# Mutational analysis of a nanobody against the ribonuclease P protein component

The target was the ribonuclease P protein component from *Buchnera aphidicola*.

Target sequence: MNFIIMYNKFFFKKKHRLFEDNQFRFVFKKSYKVFNKQFLILSRENNVTYPRLGIRISSKFIKLSYKRNVIKRLIRESFRINIKKFFCMDFIVIVKNNISEFKNVFLLESLKSLWIRYFSN

Starting nanobody sequence: QVQLVESGGGLVRTGGSLRLSCAASGSNISILRVKWYRQAPGLQREWIATIMGENNKAYASSVEGRFTGSRENEETVYLYLNNLEPEDTAVYYCEVAILFSEKEYWGQGTQVTVSS

The two are predicted to dock like this:
């Protein structure tokens, strides 16, 4: 795969990702929270000029790493396609249970129902 | 039960100012963000502003520079309308997303009338 995945990776640069434990701790310490049955999305204002995304998927919910990677890609894509609609915030998406058996379209709709709560317009 | 009340509308002359209030009441209320809309007679509802926090505000081009929103507390957000013009005449609505609720809430609206 293919042009779309390579294209998405090219434009979703590492500056839009949370990597460091202290970045995650910063959001965990004080954050807004929205959730549904599948996902929890934490958010906190940041001091840069663009939104950033971190992801937490516990292996106790999704044991196989390739399944976790599929879900991570889904979450990143849902963020990337809406990136211009966000304020400058750090987001952490947390998977709340074993969602690996759900269809991708269902999970994307589930994520969108939470993302729209954070849209600027 | 969540109740949402807009207030602060009224009659004002061209160039005047008003402060609209969007207040949510109920058990364990905490506003995530407020979107402001307005609807003039015979026109479609128009988005004008979104207020989330002090550094997270967005405005439609038609009102940018004249309207300013601010969060008062967990339950109340204001919209300051400055340099008002007759074309700002409309019913103003707020749409509120509340933490730990899956739905958005709308108020009944507050009338703003700008005379020349």
């Amino acid at each position: 795969m293919n042009f779309i995945i390579m294209y998405n990776k090219f434009f979703f640069k590492k500056k839009h990702r949370l990597f460091e434990d202290n970045q995650f701790r910063f959001v965990f310490k004080k954050s807004y929270k929205v959730f549904n049955k599948q996902f929890l999305i934490l958010s906190r204002e940041n001091n840069v000029t663009y939104p950033r995304l971190g992801i937490r998927i516990s292996s106790k919910f999704i044991k196989l790493s390739y399944k976790r990677n599929v879900i991570k890609r889904l979450i990143r894509e849902s963020f990337r396609i809406n990136i211009k609609k966000f304020f400058c915030m750090d987001f952490i998406v947390i998977v709340k249970n074993n969602i690996s058996e759900f269809k991708n379209v269902f999970l994307l709709e589930s994520l969108k129902s939470l993302w729209i709560r954070y849209f600027s317009n | 039960q969540v109740q949402l009340v807009e207030s602060g509308g009224g009659l004002v002359r061209t160039g005047g100012s008003l402060r609209l209030s969007c207040a949510a009441s109920g058990s364990n209320i905490s506003i995530l963000r407020v979107k402001w809309y307005r609807q003039a007679p015979g026109l479609q509802r128009e988005w004008i502003a979104t207020i989330m926090g002090e550094n997270n505000k967005a405005y439609a081009s038609s009102v940018e520079g004249r309207f300013t929103g601010s969060r008062e507390n967990e339950e109340t957000v204001y919209l300051y309308l400055n340099n008002l013009e007759p074309e700002d005449t409309a019913v103003y609505y707020c749409e509120v997303a509340i933490l730990f609720s899956e739905k958005e809430y709308w108020g009944q609206g507050t009338q703003v009338t700008v005379s020349s």

Every structure and every binding outcome described here was computed by a structure prediction model; none was measured. Residues in both chains are numbered sequentially along the sequences shown, not by an antibody scheme.

## N56->S

The first mutation shortened a polar side chain in CDR2 of the binder. In the starting design, N56 lay against the target's E45 and F87, and its side chain hydrogen-bonded to E45 and to the backbone of C88.

The mutation was predicted to be beneficial, and the mutant became the working design. S56 gave up the bond to C88 but kept its side-chain bond to E45 and its contact with F87, and its own backbone now also bonded to E45. Nearby, the backbone of M52 gained a hydrogen bond to target Y32. A likely reason is that serine, being smaller, let the loop sit closer to E45 while remaining polar.

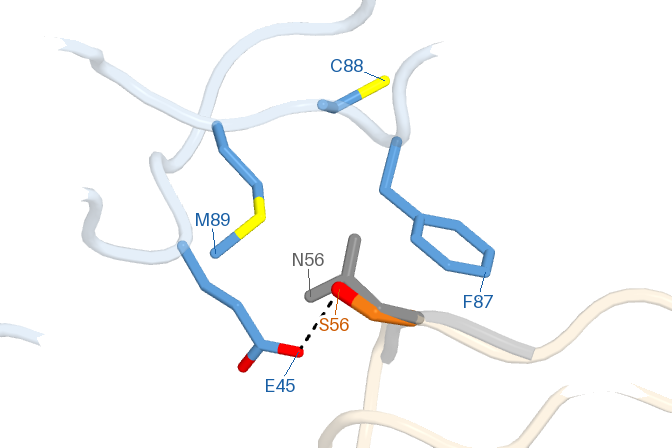
Close-up of N56->S, with the old side chain in gray, the new one in orange and target residues E45, F87, C88 and M89 in blue. These views use one predicted model apiece and draw its polar contacts as dashes; some don't hold up in repeat predictions, and the text doesn't count them.

## R33->F

R33, in CDR1, made only slight contact with target R117. The mutation replaced its long, positively charged side chain with an aromatic ring.

The modelled interface deteriorated severely, and the working design was retained. The model no longer placed the mutant with confidence, so no new contacts can be described. The slight contact made by R33 does not explain so large a loss.

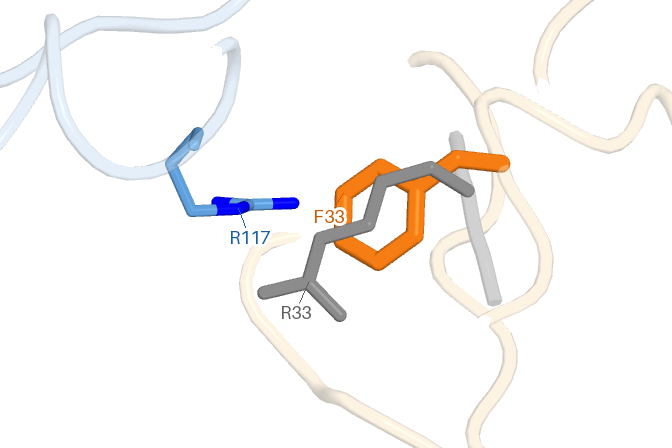
Close-up of R33->F, with target residue R117.

## T50->Y/S56->D/I98->V/E102->S

This mutant changed two positions in CDR2 and two in CDR3. T50 lay against target F87 and S120, and its side chain bonded to the backbone of S120. S56 held E45 through both backbone and side chain. I98 made a backbone hydrogen bond to R117, and E102 only brushed F35, N36 and R117.

Together the mutations were predicted to be strongly deleterious, and none was carried forward. The predicted placement was too uncertain for any contact to be read. One plausible contributor is D56, which would bring a negative charge close to the negative E45, but this mutant cannot separate its effect from the other three.

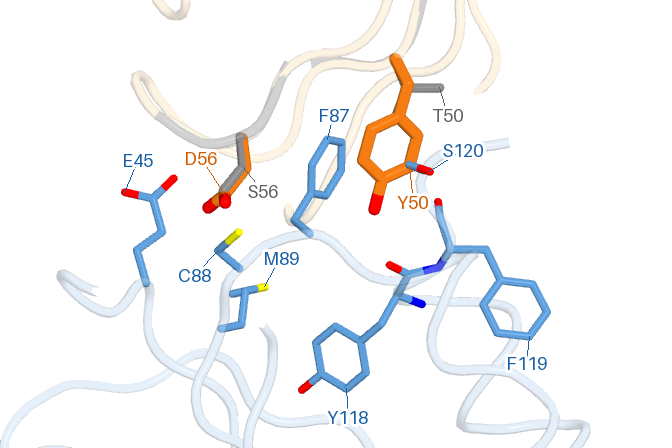
Close-up of T50->Y and S56->D, the mutant laid onto the earlier design's pose, with target residues E45, F87, C88, M89, Y118, F119 and S120.

## L32->R/R33->S/G53->Y/F100->Y

Here the mutations spanned all three CDRs. L32 rested against target Y32, R117 and Y118, while R33 made slight contact with R117. G53 came only marginally near Y32 and E45, and F100 lay against F35.

The combined mutant fared far worse than the working design, which stayed in place. No reliable arrangement of the new side chains emerged. R32 would exchange a hydrophobic contact for a positive charge beside the target's own R117, which may have contributed; the share of each mutation remains unknown.

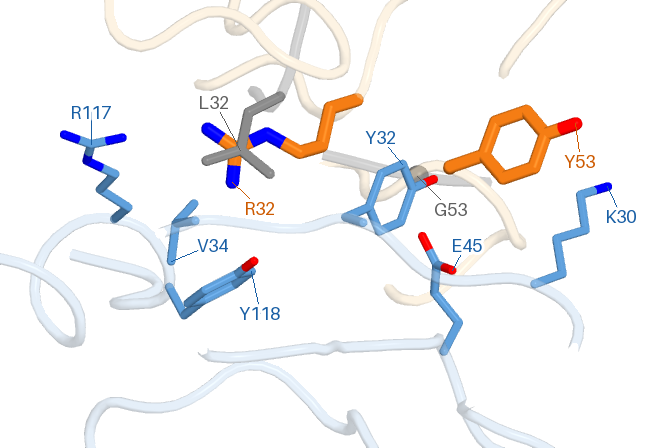
Close-up of L32->R and G53->Y, with target residues K30, Y32, V34, E45, R117 and Y118.

## T50->V/N55->S/S56->G/E104->I

Three of these mutations fell in CDR2 and one in CDR3. T50 bonded through its side chain to the backbone of S120, N55 bonded through its backbone to E45, and S56 bonded to E45 in both ways. E104 formed a salt bridge with R117.

A large predicted loss followed, and the working design did not change. The model gave no dependable contacts for the mutant. Valine, glycine and isoleucine cannot replace the side-chain hydrogen bonds and salt bridge made by T50, S56 and E104, which probably accounts for part of the loss, though not in known proportions.

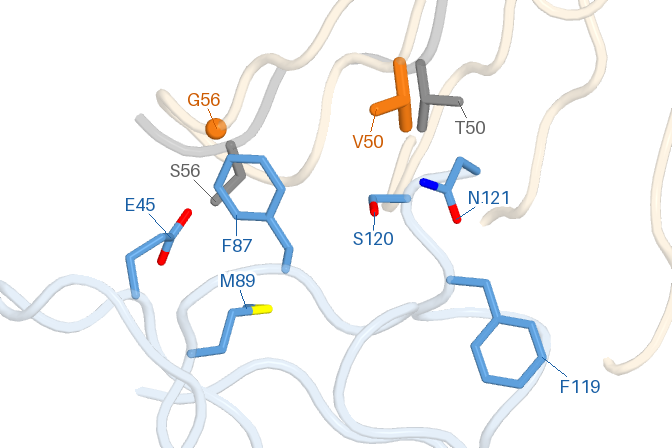
Close-up of T50->V and S56->G, with target residues E45, F87, M89, F119, S120 and N121.

## S56->I/A97->L/I98->F/L99->Y

This mutant placed larger side chains at S56 in CDR2 and at three neighbouring positions in CDR3. S56 bonded to E45 and touched F87. A97 had slight contact with R117, I98 made a backbone bond to the same residue, and L99 lay against Y32.

The set was predicted to be strongly deleterious and was set aside. Again the mutant could not be placed with confidence. Isoleucine at position 56 has no polar group with which to keep the side-chain bond to E45, a possible part of the cause, but the CDR3 mutations may matter as much.

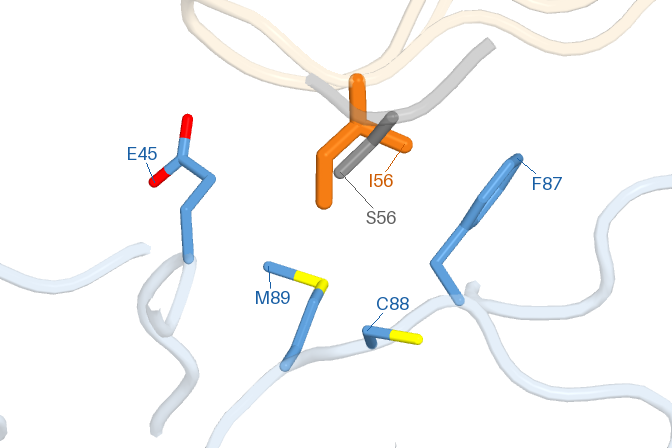
Close-up of S56->I, with target residues E45, F87, C88 and M89.

## M52->Y

M52, in CDR2, rested against target F87, M89 and Y118, and its backbone bonded to Y32. The single mutation to tyrosine kept a large side chain but made it aromatic and added a hydroxyl group.

The modelled interface deteriorated greatly, and M52 was kept. No trustworthy contacts were predicted for Y52. Tyrosine is bulkier and more rigid than methionine, so it may not have fitted the same hydrophobic space.

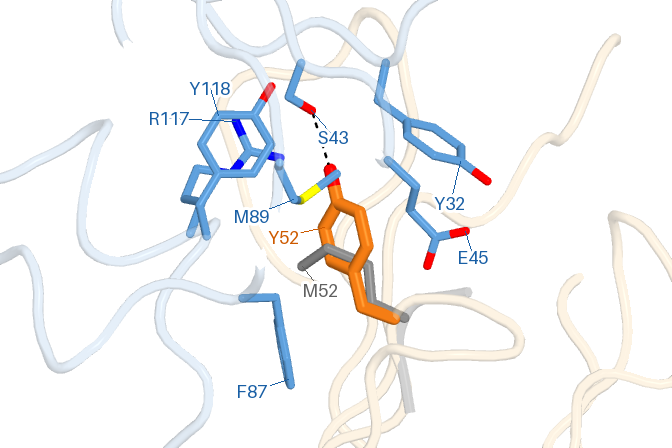
Close-up of M52->Y, with target residues Y32, S43, E45, F87, M89, R117 and Y118.

## G53->P/N55->K/S56->L/A58->Y

All four mutations were in CDR2, and each introduced a bulkier side chain. G53 was marginally in contact with Y32 and E45, N55 bonded to E45 through its backbone, S56 held E45 and touched F87, and A58 lay against F87.

The mutant was much inferior in the prediction, so the working design stood. Its position on the target was left unresolved. Crowding in this closely packed loop is a reasonable inference, but no single mutation can be held responsible, and the lysine at position 55 was not tested alone.

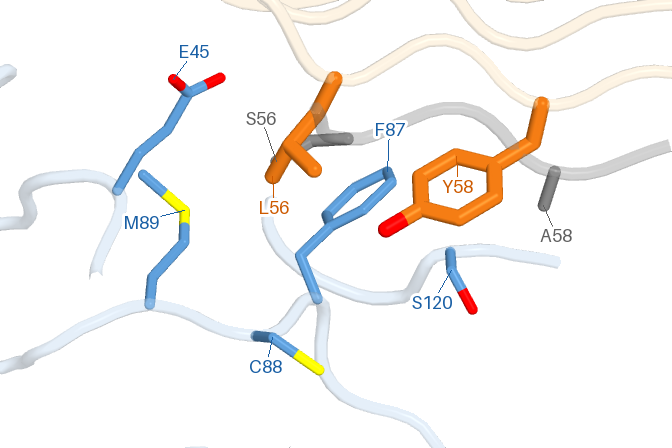
Close-up of S56->L and A58->Y, with target residues E45, F87, C88, M89 and S120.

## E104->D

E104, in CDR3, formed a salt bridge with target R117. Aspartate carries the same negative charge on a side chain one carbon shorter.

The mutation was predicted to be neutral, and the working design kept E104. D104 retained the salt bridge, and the side chain of binder R33 gained a hydrogen bond to the backbone of R117. The preserved charge probably explains why so little changed; the extra bond brought no clear gain.

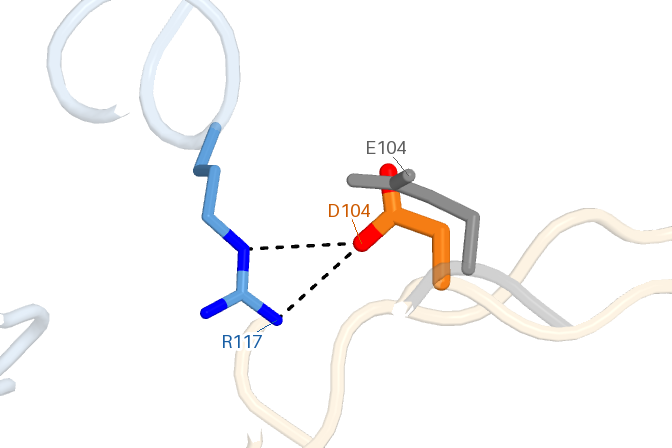
Close-up of E104->D, with target residue R117.

## M52->S

Position 52 was next mutated to a short, polar residue. M52 still lay against F87, M89 and Y118, with its backbone bonded to Y32.

This too was predicted to be strongly deleterious, and methionine remained. The model offered no settled placement for S52. Serine is too small and too polar to replace the hydrophobic contact of methionine, which is the likely reason.

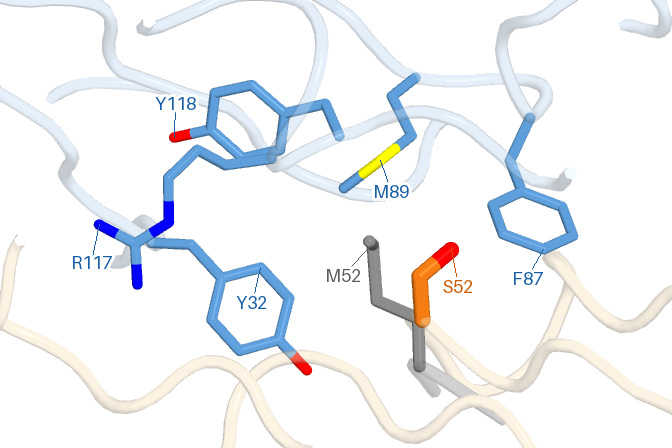
Close-up of M52->S, the mutant laid onto the earlier design's pose, with target residues Y32, F87, M89, R117 and Y118.

## S56->D

This mutant tested aspartate at position 56 alone. S56 bonded to E45 through both backbone and side chain and lay against E45 and F87.

The modelled interface deteriorated severely, and S56 was kept. No confident contacts remained to be read. Since aspartate is close in size to the asparagine first found here, its negative charge near E45 is the likelier problem. The single mutation was enough to produce a large loss, although the other three changes in the earlier combination with S56->D may also have done harm.

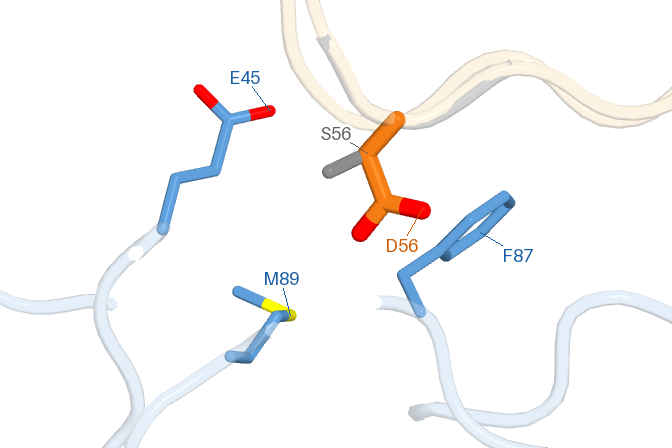
Close-up of S56->D, the mutant laid onto the earlier design's pose, with target residues E45, F87 and M89.

## N55->R/A58->N

Both mutations lay in CDR2, on either side of S56 and K57. N55 touched the target through a backbone hydrogen bond to E45, and A58 rested against F87.

The pair was predicted to be beneficial, and the mutant became the working design. R55 kept the backbone bond, lay against E45 and reached the backbone of N46 with its side chain. N58 stayed against F87, added contact with S120 and bonded through its side chain to the backbone of S120. The longer, polar side chains probably helped by adding hydrogen bonds, but the two contributions were not separated.

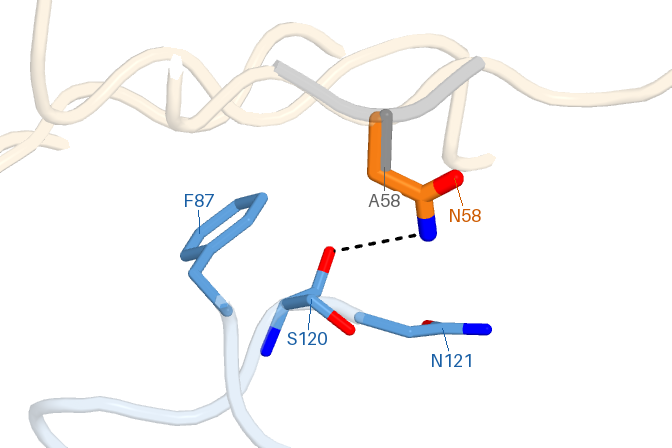
Close-up of A58->N, with target residues F87, S120 and N121.

## S56->F

With R55 and N58 in place, S56 still bonded to E45 in both ways and touched F87. The mutation exchanged this small polar residue for a large aromatic one.

The mutant was predicted to be clearly worse, and S56 was retained. F56 spread over E45, F87, C88 and M89, and F100 moved against K33. Against this, both hydrogen bonds to E45 disappeared, L32 lost contact with R117, and the backbone bond from M52 to Y32 was broken. More hydrophobic contact apparently did not repay the lost polar bonds.

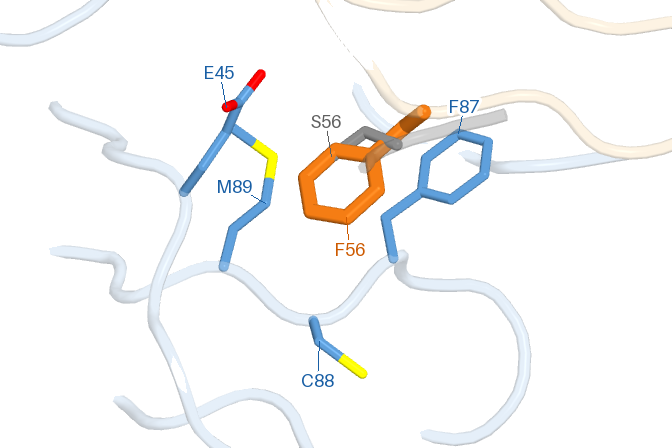
Close-up of S56->F, with target residues E45, F87, C88 and M89.

## L32->G/R55->E/N58->Y/E102->L

This combination touched all three CDRs. L32 lay against Y32, R117 and Y118; R55 contacted E45 and bonded to the backbone of N46; N58 bonded to the backbone of S120; and E102 made slight contact with F35, N36 and R117.

The prediction was strongly deleterious, and the working design was unchanged. The mutant had no reliably modelled interface. E55 would set a negative charge near E45 in place of a positive one, a plausible contributor, but the loss cannot be divided among the four mutations.

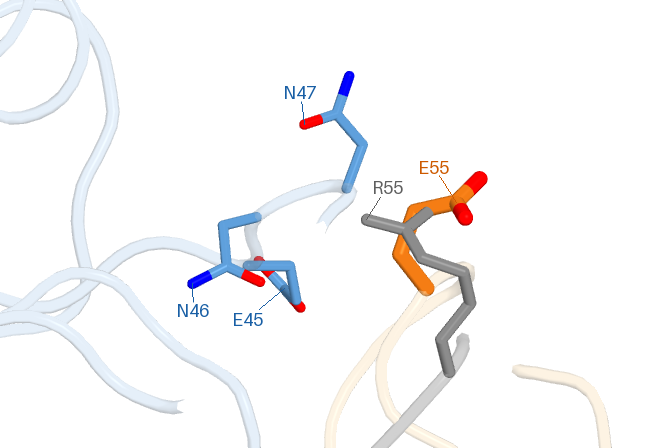
Close-up of R55->E, with target residues E45, N46 and N47.

## I31->M/E54->K/A97->F/F100->S

I31 in CDR1 had no steady contact with the target. E54 in CDR2 bonded to E45 through its backbone, A97 in CDR3 only grazed R117, and F100, also in CDR3, lay against F35.

Together these mutations were predicted to be beneficial, and the mutant became the working design. M31 made slight contact with Y32, K54 kept the backbone bond, and F97 now lay firmly against R117. S100 lost its contact, but E102 took up a position against F35. There were costs: the backbone bonds from M52 to Y32 and from S101 to R117 were lost, as was the packing of R55 against E45. Replacing a negative charge with a positive one near E45 may have helped, though the combination does not show which mutation mattered.

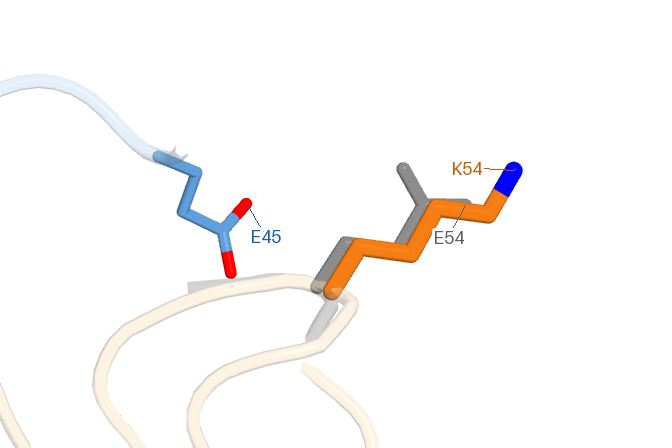
Close-up of E54->K, with target residue E45.

## S56->H

Histidine is polar like serine but considerably larger. S56 continued to hold E45 through backbone and side chain while touching F87.

The mutation was predicted to be strongly deleterious, and serine stayed. The mutant was nevertheless modelled with visible contacts: H56 lay against E45, F87 and C88 and bonded through its side chain to the backbone of C88. R55 formed a salt bridge with E45, and F97 reached V34. Both bonds from position 56 to E45 were lost, as with F56, which may be part of the reason; the gains elsewhere leave the size of the loss not fully explained.

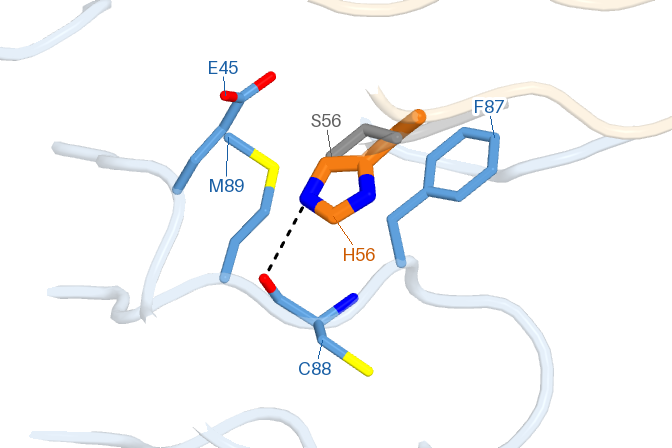
Close-up of S56->H, with target residues E45, F87, C88 and M89.

## N28->D/S101->T

N28 in CDR1 and S101 in CDR3 had no steady contact with the target in the working design. One mutation added a negative charge, the other a methyl group.

The pair was predicted to be neutral and was not carried forward. Neither D28 nor T101 gained a steady contact, which fits the absence of a clear effect.

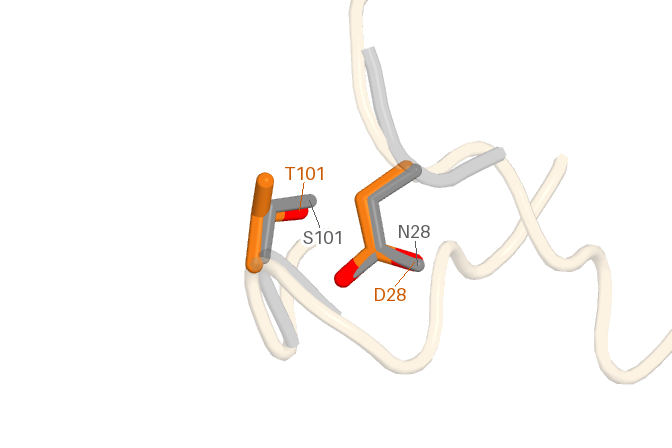
Close-up of N28->D and S101->T, with no target residue close enough to be drawn.

## G53->Y/N58->Q/L99->N/E104->L

G53 was in slight contact with E45, N58 lay against F87 and S120 and bonded to the backbone of S120, L99 rested against Y32, and E104 formed its salt bridge with R117.

The modelled interface deteriorated greatly, and the working design was kept. The binder shifted on the target. Y53 gained contacts with Y32, E45 and M89 and a hydrogen bond to S43; Q58 bonded to the side chain of S120; and N99 bonded to the backbone of K33. L104, however, had no steady contact, and K54, S56 and E102 each lost a contact. Loss of the salt bridge is a likely contributor, but four mutations changed together.

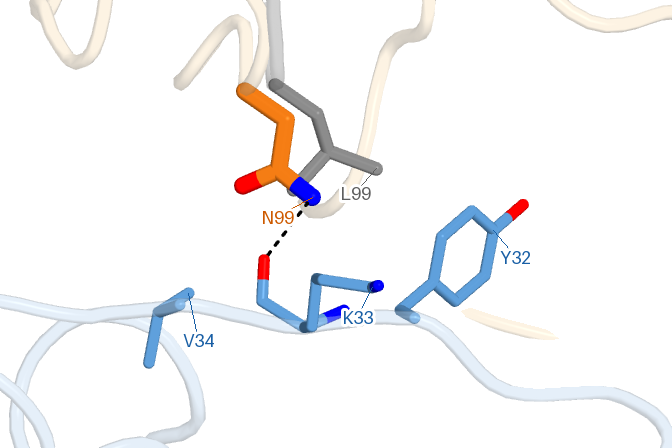
Close-up of L99->N, with target residues Y32, K33 and V34.

## The best design

The best design was the mutant that introduced M31, K54, F97 and S100, built on the earlier S56, R55 and N58. It was predicted to be far better than the starting nanobody, and its interface was modelled with confidence.

Final nanobody sequence: QVQLVESGGGLVRTGGSLRLSCAASGSNISMLRVKWYRQAPGLQREWIATIMGKRSKNYASSVEGRFTGSRENEETVYLYLNNLEPEDTAVYYCEVFILSSEKEYWGQGTQVTVSS

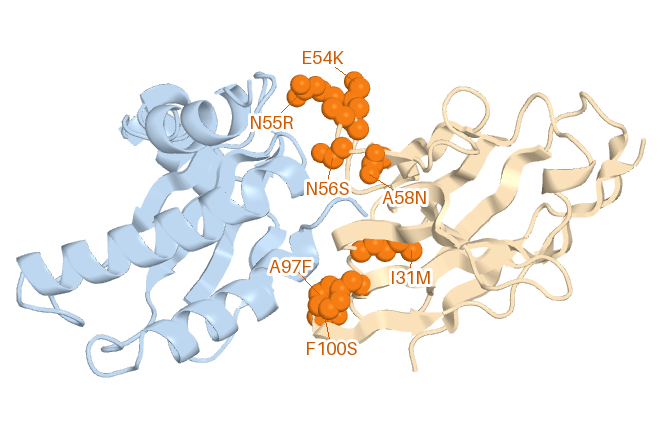
The whole final complex, with the target in pale blue, the binder in pale orange and the side chains that differ from the start as orange spheres.

## What this target wants from a binder

The predictions favored a CDR2 that holds the target's E45 closely. Position 56 gave the clearest lesson: a small, neutral, polar residue suited it, with serine preferred to asparagine. Aspartate, phenylalanine and histidine each failed there alone, so added negative charge and bulk are both best avoided. Position 52 favored methionine against F87, M89 and Y118; neither tyrosine nor serine could replace it.

Around these, the evidence is less direct. Arginine at 55 and asparagine at 58 improved the prediction as a pair, reaching the backbones of the N46 to V48 loop and of S120. T50 also bonded to S120, and both mutants that changed it failed, though always with other mutations. Lysine at 54 and phenylalanine at 97 likewise came in a beneficial group, so their separate value is unproven.

In CDR3, position 104 favored an acid to pair with R117: aspartate served about as well as glutamate, while both mutants with a hydrophobic residue there failed in combination. In CDR1, R33 should be kept, since phenylalanine alone was strongly deleterious for reasons the contacts do not reveal. Hydrophobic L32 and L99, lying against Y32, are also prudent to keep, although they were changed only within groups. K35, W47 and R71 touch the target in the final model but were never tested.

Overall, the predictions favored small, well-placed polar groups near E45 and S120, a hydrophobic centre at M52 and an acid facing R117. They spoke against extra bulk at position 56 and against placing a new acid there, beside E45.